# Mutational analysis of a minibinder against a Pseudomonas tail fiber assembly protein

The starting design is a 70-residue minibinder whose strands and loops lie against a tail fiber assembly protein from Pseudomonas. All structures and binding effects described here are computed rather than measured.

Target sequence: MSEYKPAYSYFTNPDDGQVYAYDAEQLDLGCGADMVPLTGKKLEAFLNPKPTQAQVRAWNEAEQVFRNDEASKIMTPLLVSLQLGDATEEETAKAKAWQALCRALQTVDLTAQSPAWPDKPDI

Starting design: RKKYRLELNPANVNFDDWKKAIPAPLYVGDEKIEVEVKIDKYGIYQIKFPDGEIERGYSNAPFIFTFYRD

Backbone model:
Amino acid sequence: MSEYKPAYSYFTNPDDGQVYAYDAEQLDLGCGADMVPLTGKKLEAFLNPKPTQAQVRAWNEAEQVFRNDEASKIMTPLLVSLQLGDATEEETAKAKAWQALCRALQTVDLTAQSPAWPDKPDI
Amino acid sequence: RKKYRLELNPANVNFDDWKKAIPAPLYVGDEKIEVEVKIDKYGIYQIKFPDGEIERGYSNAPFIFTFYRD
Repeated sequence: MSEYKPAYSYFTNPDDGQVYAYDAEQLDLGCGADMVPLTGKKLEAFLNPKPTQAQVRAWNEAEQVFRNDEASKIMTPLLVSLQLGDATEEETAKAKAWQALCRALQTVDLTAQSPAWPDKPDI
Repeated sequence: RKKYRLELNPANVNFDDWKKAIPAPLYVGDEKIEVEVKIDKYGIYQIKFPDGEIERGYSNAPFIFTFYRD
């Protein structure tokens, strides 16, 4: 069983108020020596801030675009087969399933912190 | 399924320039993989691996990203 080892040690520079992160080699070179270590609860709060509503909305919009784009790439050849009258039963079922996903994506609450993303079809 | 952790130096990050890739180390256990990261002010990121694969995600943690990959 491997334990995760942090890549960096964190410091606040009192001169500019910014947070800096240094790896072991940088620490050996003296980086952070004139700064204030950032550890414990303060580090946890810095590294894991509560997401803002703007972030949540942006994430959900990006996820919706991504999922729609993925579905469109899958559906394009199937739609061609359907329009030409050459679609197999399997292709027709796959096109219906992915189109249902696209419809469901339009109903997702983009402001929710844990949106109910529809499951991808198995086919 | 492996757990990956990416840590960015805050001094190297410009959230206003989404297109500029930031070289960063990615850690998996004792291994270190050099990757390129793009991240915007909302925490939407892309990580480009040396083989050209892209891992994308979202993080409320502005400088630490954890994800799982086979």

Binder residues Tyr42, Ile44, Arg56 and Tyr58 line a target helix bearing Trp59, Glu63 and Phe66. The binder loop from Asn60 to Phe63 meets the target between Phe46 and Pro51, while binder Arg5, Glu7 and Pro10 reach its N-terminal region. Each design is compared with its parent, the best design so far. Residues belong to the binder unless identified as the target's.

## Ala61 to Leu and Phe63 to Tyr

Ala61 grazes target Leu47, Asn48 and Pro49, and Phe63 rests against target Phe46. Predicted binding is reduced. Leu61 packs against target Leu47 and Asn48, but Tyr63 finds no stable partner and Pro62 leaves target Pro49. These losses probably outweigh the added packing.

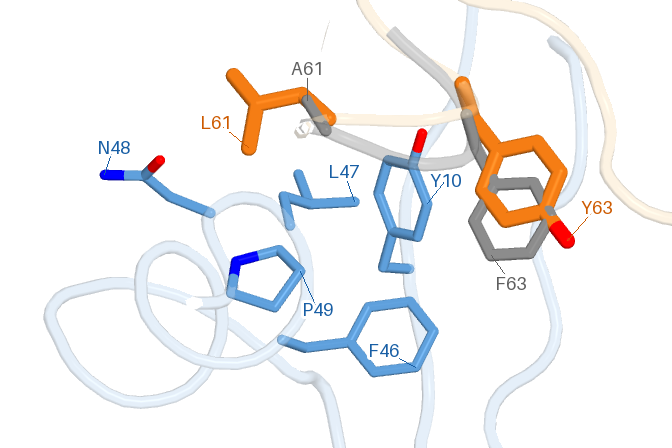
Ala61 to Leu and Phe63 to Tyr, with old side chains gray, new ones orange and target residues, including Phe46 and Leu47, blue. Throughout, dashed lines are the polar contacts of just the one model drawn; the discussion ignores those that don't recur across predictions.

## Arg5 to Leu and Ala61 to Ile

Arg5 lies against target Tyr4, while Ala61 makes only glancing contact. The pair is predicted to be deleterious. Leu5 retains target Tyr4, and Ile61 reaches target Phe46, Leu47 and Pro49. Pro62 again loses target Pro49, suggesting that bulk at position 61 displaces its neighbour.

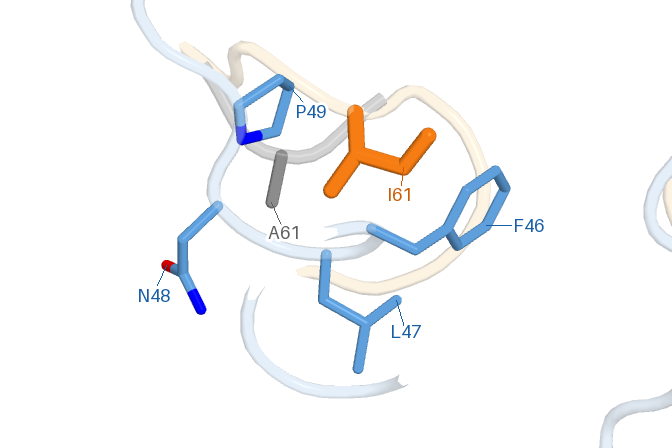
Ala61 to Ile beside target Phe46, Leu47 and Pro49.

## Tyr58 to Lys and Ser59 to Thr

Tyr58 packs against target Trp59, Ala62 and Glu63, hydrogen bonding to both the backbone and side chain of that glutamate. Ser59 skims target Gln55 and Trp59. Predicted binding is greatly reduced, and the binder cannot be placed reliably. Loss of the tyrosine's ring and hydroxyl may contribute, although neither mutation is isolated.

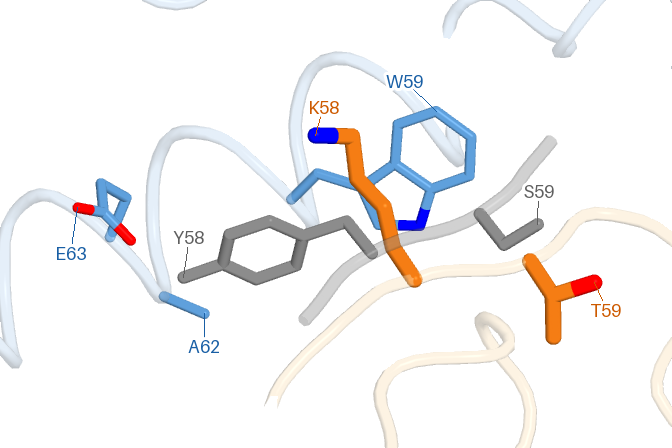
Tyr58 to Lys and Ser59 to Thr near target Trp59 and Glu63.

## Leu8 to Val, Ile44 to Val and Tyr58 to Glu

Leu8 brushes target Tyr8, Ile44 contacts target Ala58 and Trp59, and Tyr58 bonds to target Glu63. The combination is predicted to be strongly deleterious, with no dependable pose. Glu58 would plausibly be repelled by the target's glutamate.

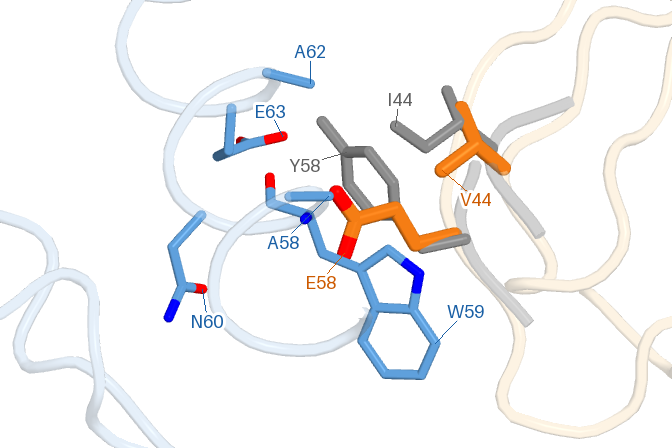
Tyr58 to Glu and Ile44 to Val, laid onto the parent's pose beside target Trp59 and Glu63.

## Arg5 to His and Tyr58 to Phe

Arg5 contacts target Tyr4, and Tyr58 both packs and hydrogen bonds along the target helix. Predicted binding is sharply reduced, and the complex is uncertain. Phenylalanine keeps the ring but lacks the hydroxyl, so the hydrogen bonds may matter, though His5 could also contribute.

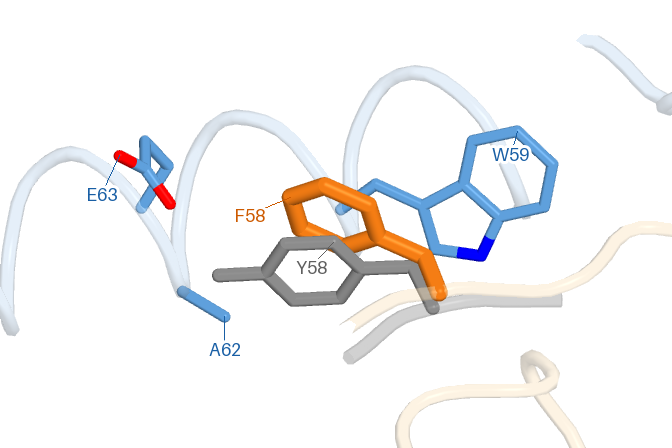
Tyr58 to Phe with target Trp59, Ala62 and Glu63.

## Arg56 to Tyr and Ala61 to Thr

Arg56 forms a salt bridge with target Glu63 and lies against target Phe66, while Ala61 sits at the fringe of the interface. These mutations are predicted to be highly deleterious, leaving no reliable pose. Tyrosine's inability to form the salt bridge is one likely cause.

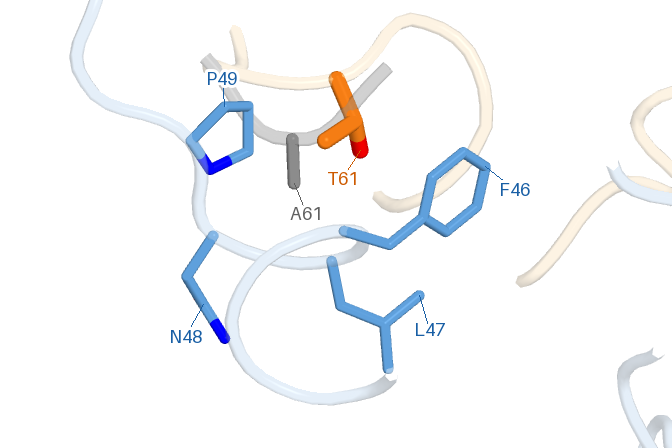
Ala61 to Thr near target Leu47, Asn48 and Pro49.

## Arg5 to His, Tyr58 to Lys and Pro62 to Asn

Arg5 meets target Tyr4, Tyr58 the target helix, and Pro62 target Leu47 and Pro49. Here predicted binding is reduced. Asn62 hydrogen bonds to the target backbone at Phe46 and Leu47, and His5 preserves the old contact. However, Lys58 touches only target Trp59 and the Arg56 salt bridge disappears, so the new bonds apparently cannot compensate for releasing target Glu63.

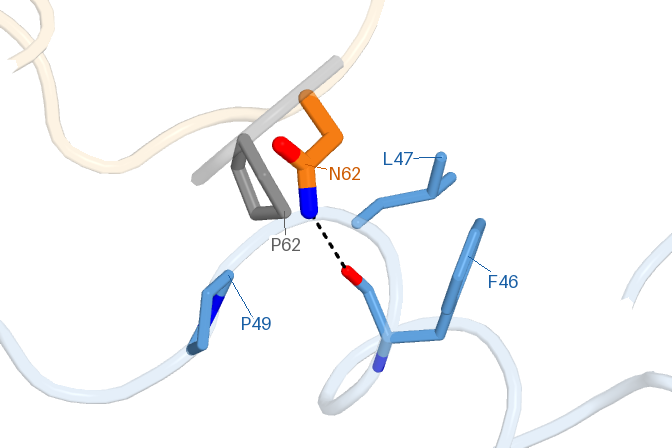
Pro62 to Asn beside target Phe46, Leu47 and Pro49.

## Glu7 to Ala, Gly43 to Tyr and Arg56 to Phe

Glu7 bonds to the backbone of target Ala7 and contacts target Tyr8. Gly43 grazes target Gln55 and Trp59, and Arg56 pairs with target Glu63. Predicted binding is greatly reduced, with no trustworthy placement. Lost polar interactions or crowding at position 43 could be responsible.

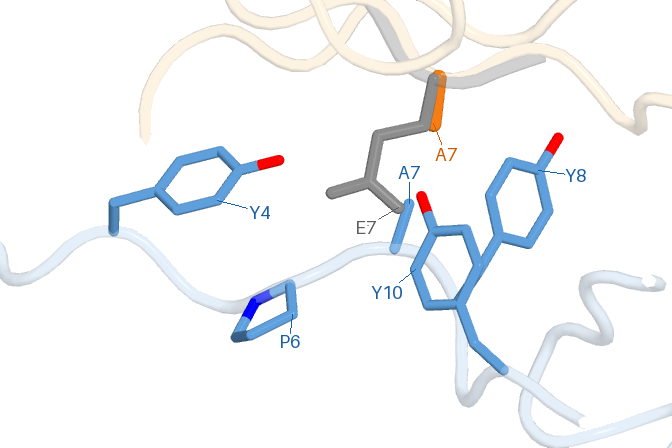
Glu7 to Ala, laid onto the parent's pose near target Ala7 and Tyr8.

## Asn9 to Arg and Arg56 to Ser

Asn9 lightly touches target Tyr8 and Ala21, while Arg56 spans target Glu63 and Phe66. The pair is predicted to be strongly deleterious. No convincing complex emerges, but serine is uncharged and presumably too short to replace either arginine contact.

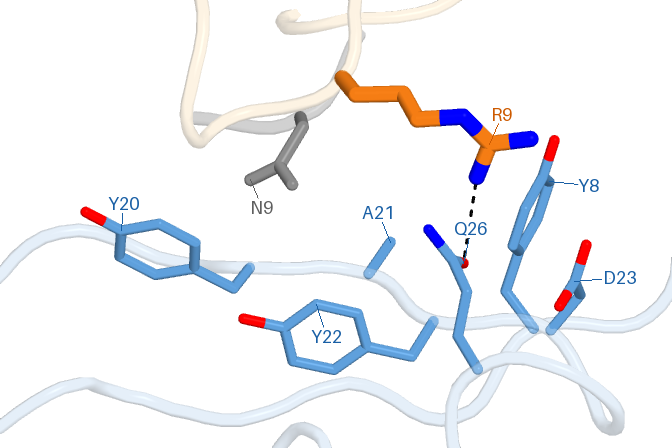
Asn9 to Arg near target Tyr8, Ala21 and Asp23.

## Glu7 to Asp, Pro10 to His and Tyr42 to Asn

Glu7 contacts target Ala7 and Tyr8, Pro10 target Ala21, and Tyr42 target Ala54, Gln55 and Ala58. Predicted binding is improved, and this design replaces the starting one as parent.

Asp7 hydrogen bonds to target Tyr8, whereas His10 has no lasting contact. Asn42 keeps the packing against target Ala58 and a backbone hydrogen bond to target Trp59. Ile44 gains target Ala62, while Asn60 trades target Pro51 for packing against target Pro49 and a bond to the backbone of target Lys50. The shorter side chains at 7 and 42 may let the binder settle differently, but no single mutation can be credited.

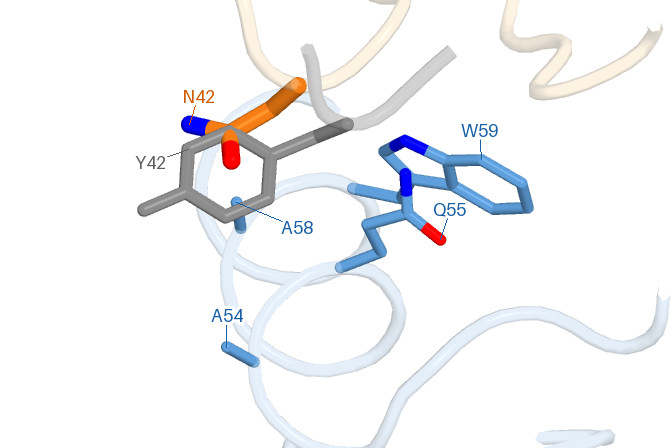
Tyr42 to Asn beside target Gln55, Ala58 and Trp59.

## Asp7 to Asn, Gly43 to Ala and Tyr58 to Phe

Asp7 bonds to target Tyr8, Gly43 skims target Trp59, and Tyr58 bonds to target Glu63. Predicted binding is severely reduced, and the pose is unresolved. This second loss involving Phe58 supports a role for the hydroxyl, although other mutations again accompany it.

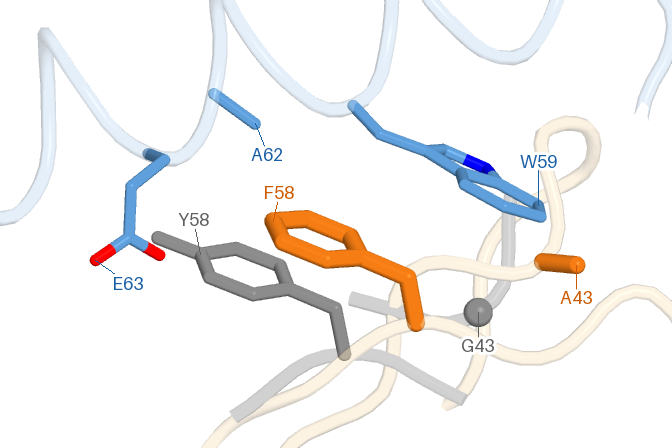
Tyr58 to Phe and Gly43 to Ala near target Trp59 and Glu63.

## Arg5 to Gln, Asn42 to Ser and Arg56 to Glu

Arg5 now lies against the similarly charged target Lys5. Asn42 contacts target Ala58 and Trp59, and Arg56 maintains its salt bridge. The set is predicted to be highly deleterious and gives no reliable complex. Charge reversal at position 56 probably turns attraction to target Glu63 into repulsion.

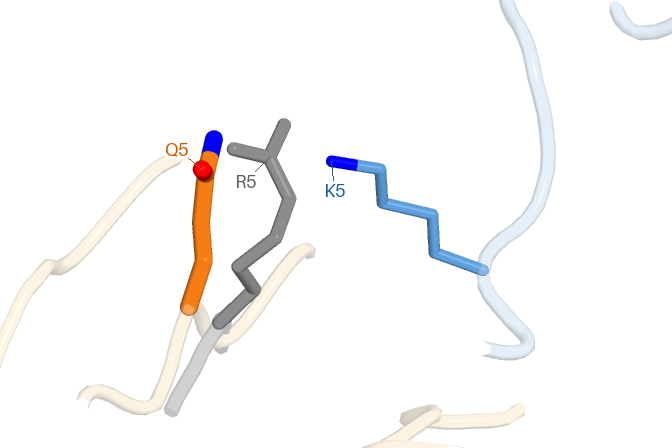
Arg5 to Gln, laid onto the parent's pose beside target Lys5.

## Arg5 to Gln and Asn9 to Val

Arg5 sits against target Lys5, and Asn9 against target Tyr8. The pair is predicted to be beneficial, and both mutations pass into the new parent. Gln5 keeps its contact without the positive charge, while Val9 packs against both target Tyr8 and Ala21. Less repulsion and more nonpolar contact may each help. The preceding design also carries Gln5, so its loss more likely arises from Ser42 or Glu56.

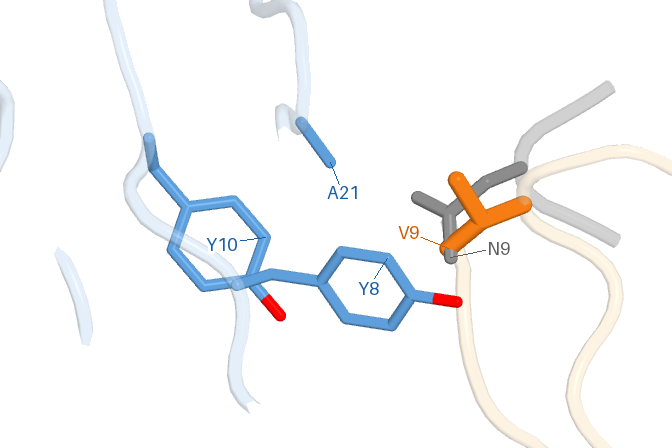
Asn9 to Val with target Tyr8, Tyr10 and Ala21.

## Gln5 to Ser, Tyr27 to Met and Arg56 to Met

Gln5 contacts target Lys5, Tyr27 covers target Tyr4, Lys5 and Pro6, and Arg56 engages target Glu63 and Phe66. Predicted binding is greatly reduced. None of the replacements holds a steady contact. Ile44 gains packing on the target helix, but seemingly too little to offset losses at two separate patches.

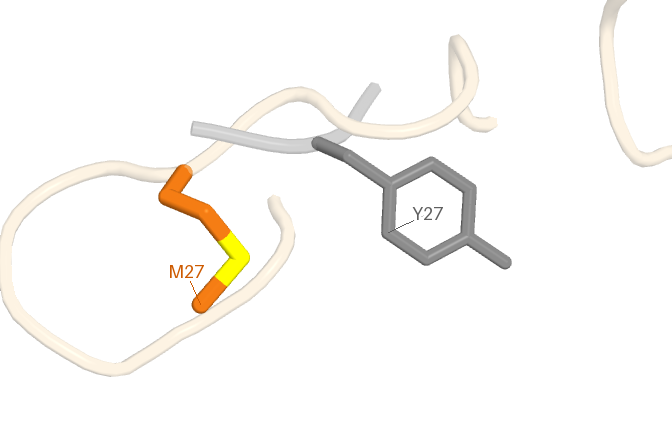
Tyr27 to Met, with the parent laid onto the new pose and no target residue close enough to draw.

## Gly29 to Phe, Pro62 to Leu and Ile64 to Tyr

Gly29 grazes target Tyr4, Pro62 rests on target Phe46 and Leu47, and Ile64 brushes target Lys5 and Tyr10. Together the mutations are predicted to be strongly deleterious. Tyr64 reaches target Lys5, but Phe29 finds no partner, Leu62 keeps only target Phe46, and Asn60 loses a hydrogen bond to target Gln55. Proline's rigidity may help organise this loop.

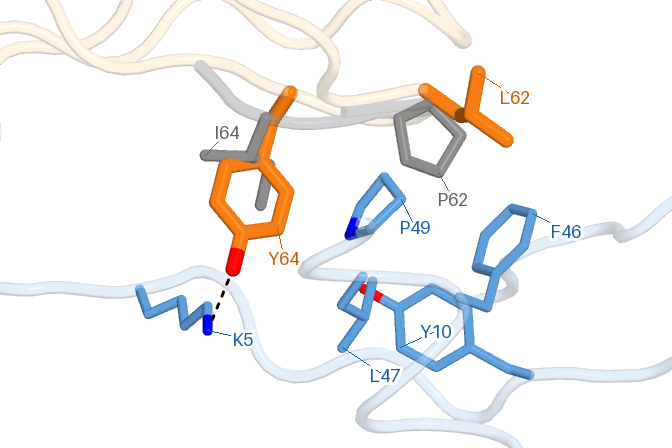
Ile64 to Tyr and Pro62 to Leu near target Lys5, Phe46 and Leu47.

## Val9 to Leu and Phe63 to Glu

Val9 contacts target Tyr8 and Ala21, while Phe63 nestles among target Tyr10, Val19, Ala21 and Phe46. Predicted binding is sharply reduced. Leu9 only skims target Ala21, and binder Glu63 retains just target Phe46. A carboxylate probably suits this hydrophobic patch poorly, and leucine may fit less well than compact valine.

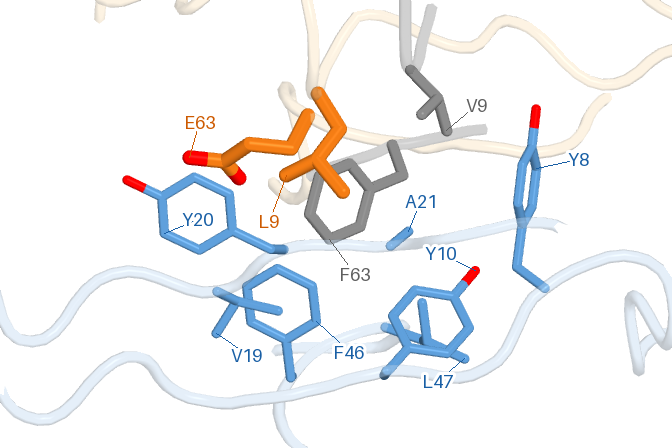
Phe63 to Glu and Val9 to Leu among target Tyr10, Val19, Ala21 and Phe46.

## Asp7 to Phe and Tyr58 to Arg

Asp7 and Tyr58 hydrogen bond to target Tyr8 and Glu63, respectively. Their replacement is predicted to be highly deleterious, and the binder shifts. Phe7 packs against target Tyr8 and Arg58 against target Trp59, but neither keeps the hydrogen bonds. Like lysine, arginine here forms no salt bridge with target Glu63, suggesting that geometry matters more than opposite charge.

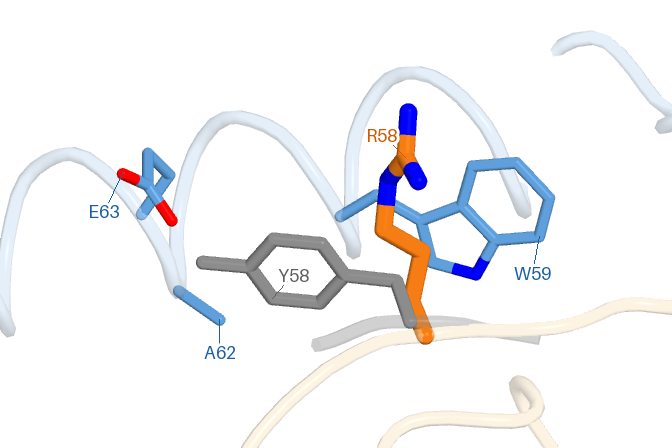
Tyr58 to Arg beside target Trp59, Ala62 and Glu63.

## Val9 to Ile, Pro62 to Leu and Ile64 to Met

Val9 bridges target Tyr8 and Ala21, Pro62 contacts target Phe46 and Leu47, and Ile64 is peripheral. Predicted binding is greatly reduced. Ile9 loses target Ala21, Leu62 exchanges packing against target Leu47 for a backbone hydrogen bond, and Met64 has no stable contact. His10 gains a bond to target Tyr8. Poorer packing may contribute, but these modest changes do not readily explain so large a loss.

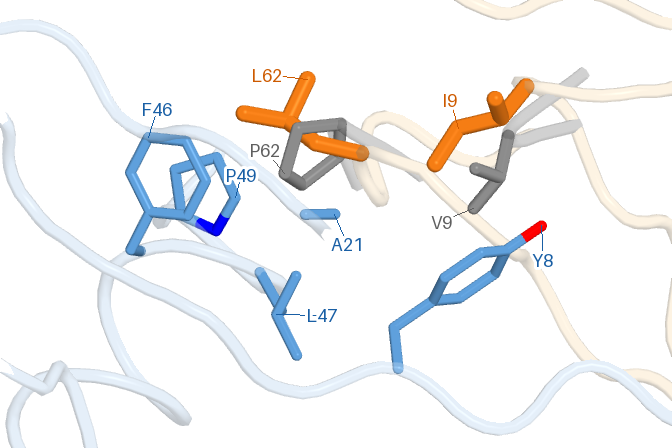
Pro62 to Leu and Val9 to Ile near target Tyr8, Ala21, Phe46 and Leu47.

## Gly43 to Lys, Ile44 to Val and Pro62 to Asp

Gly43 brushes target Trp59, Ile44 contacts target Ala62, and Pro62 lies on target Phe46 and Leu47. The combination is predicted to be strongly deleterious. Val44 reaches target Trp59, Ala62 and Phe66, but Lys43 adds little and Asp62 scarcely meets target Phe46. Tyr58 also loses its packing against target Glu63 and its bond to that residue's backbone. Weakening at both positions 58 and 62 may account for the result.

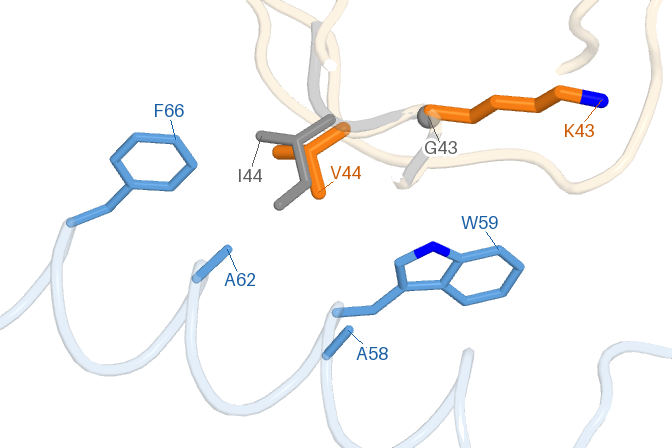
Ile44 to Val and Gly43 to Lys beside target Trp59, Ala62 and Phe66.

## The final design and what the target favors

The best design combines Arg5 to Gln and Asn9 to Val with the earlier Glu7 to Asp, Pro10 to His and Tyr42 to Asn. Its predicted binding is greatly improved over the start, and its interface is modelled with confidence.

Final design: RKKYQLDLVHANVNFDDWKKAIPAPLYVGDEKIEVEVKIDKNGIYQIKFPDGEIERGYSNAPFIFTFYRD

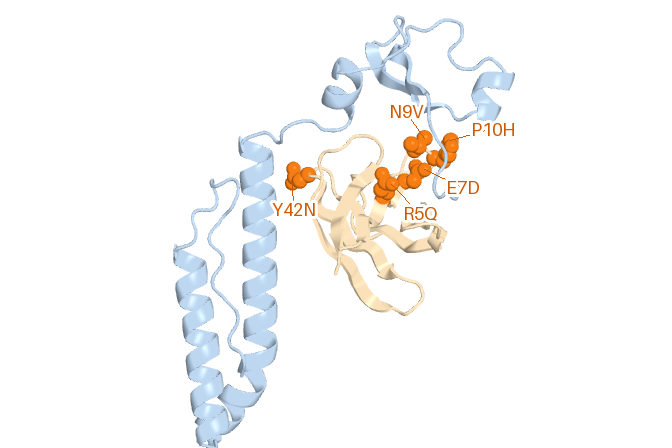
The final complex, with the target pale blue, the binder pale orange and side chains that differ from the start as orange spheres.

Along the target helix, the predictions favor tyrosine at binder position 58, packing against target Trp59 and hydrogen bonding to target Glu63, and arginine at 56, pairing with the same glutamate. Every design altering either has reduced predicted binding, although each carries other mutations too. Asn42 and Ile44 provide adjoining contacts.

In the binder loop, the favored arrangement has Asn60 bonding to the target backbone, a small residue at 61, proline at 62, and phenylalanine at 63 in the hydrophobic patch around target Phe46. Toward the target's N-terminus, it has neutral Gln5 and aromatic Tyr27 beside target Lys5, a short hydrogen bond acceptor at 7 for target Tyr8, and compact, nonpolar Val9 against target Ala21.

The predictions argue against acidic residues facing target Glu63 or the hydrophobic patch, positive charge beside target Lys5, and added bulk at binder positions 9, 43, 61 and 62. New contacts elsewhere are not expected to repay the loss of the main polar and hydrophobic anchors.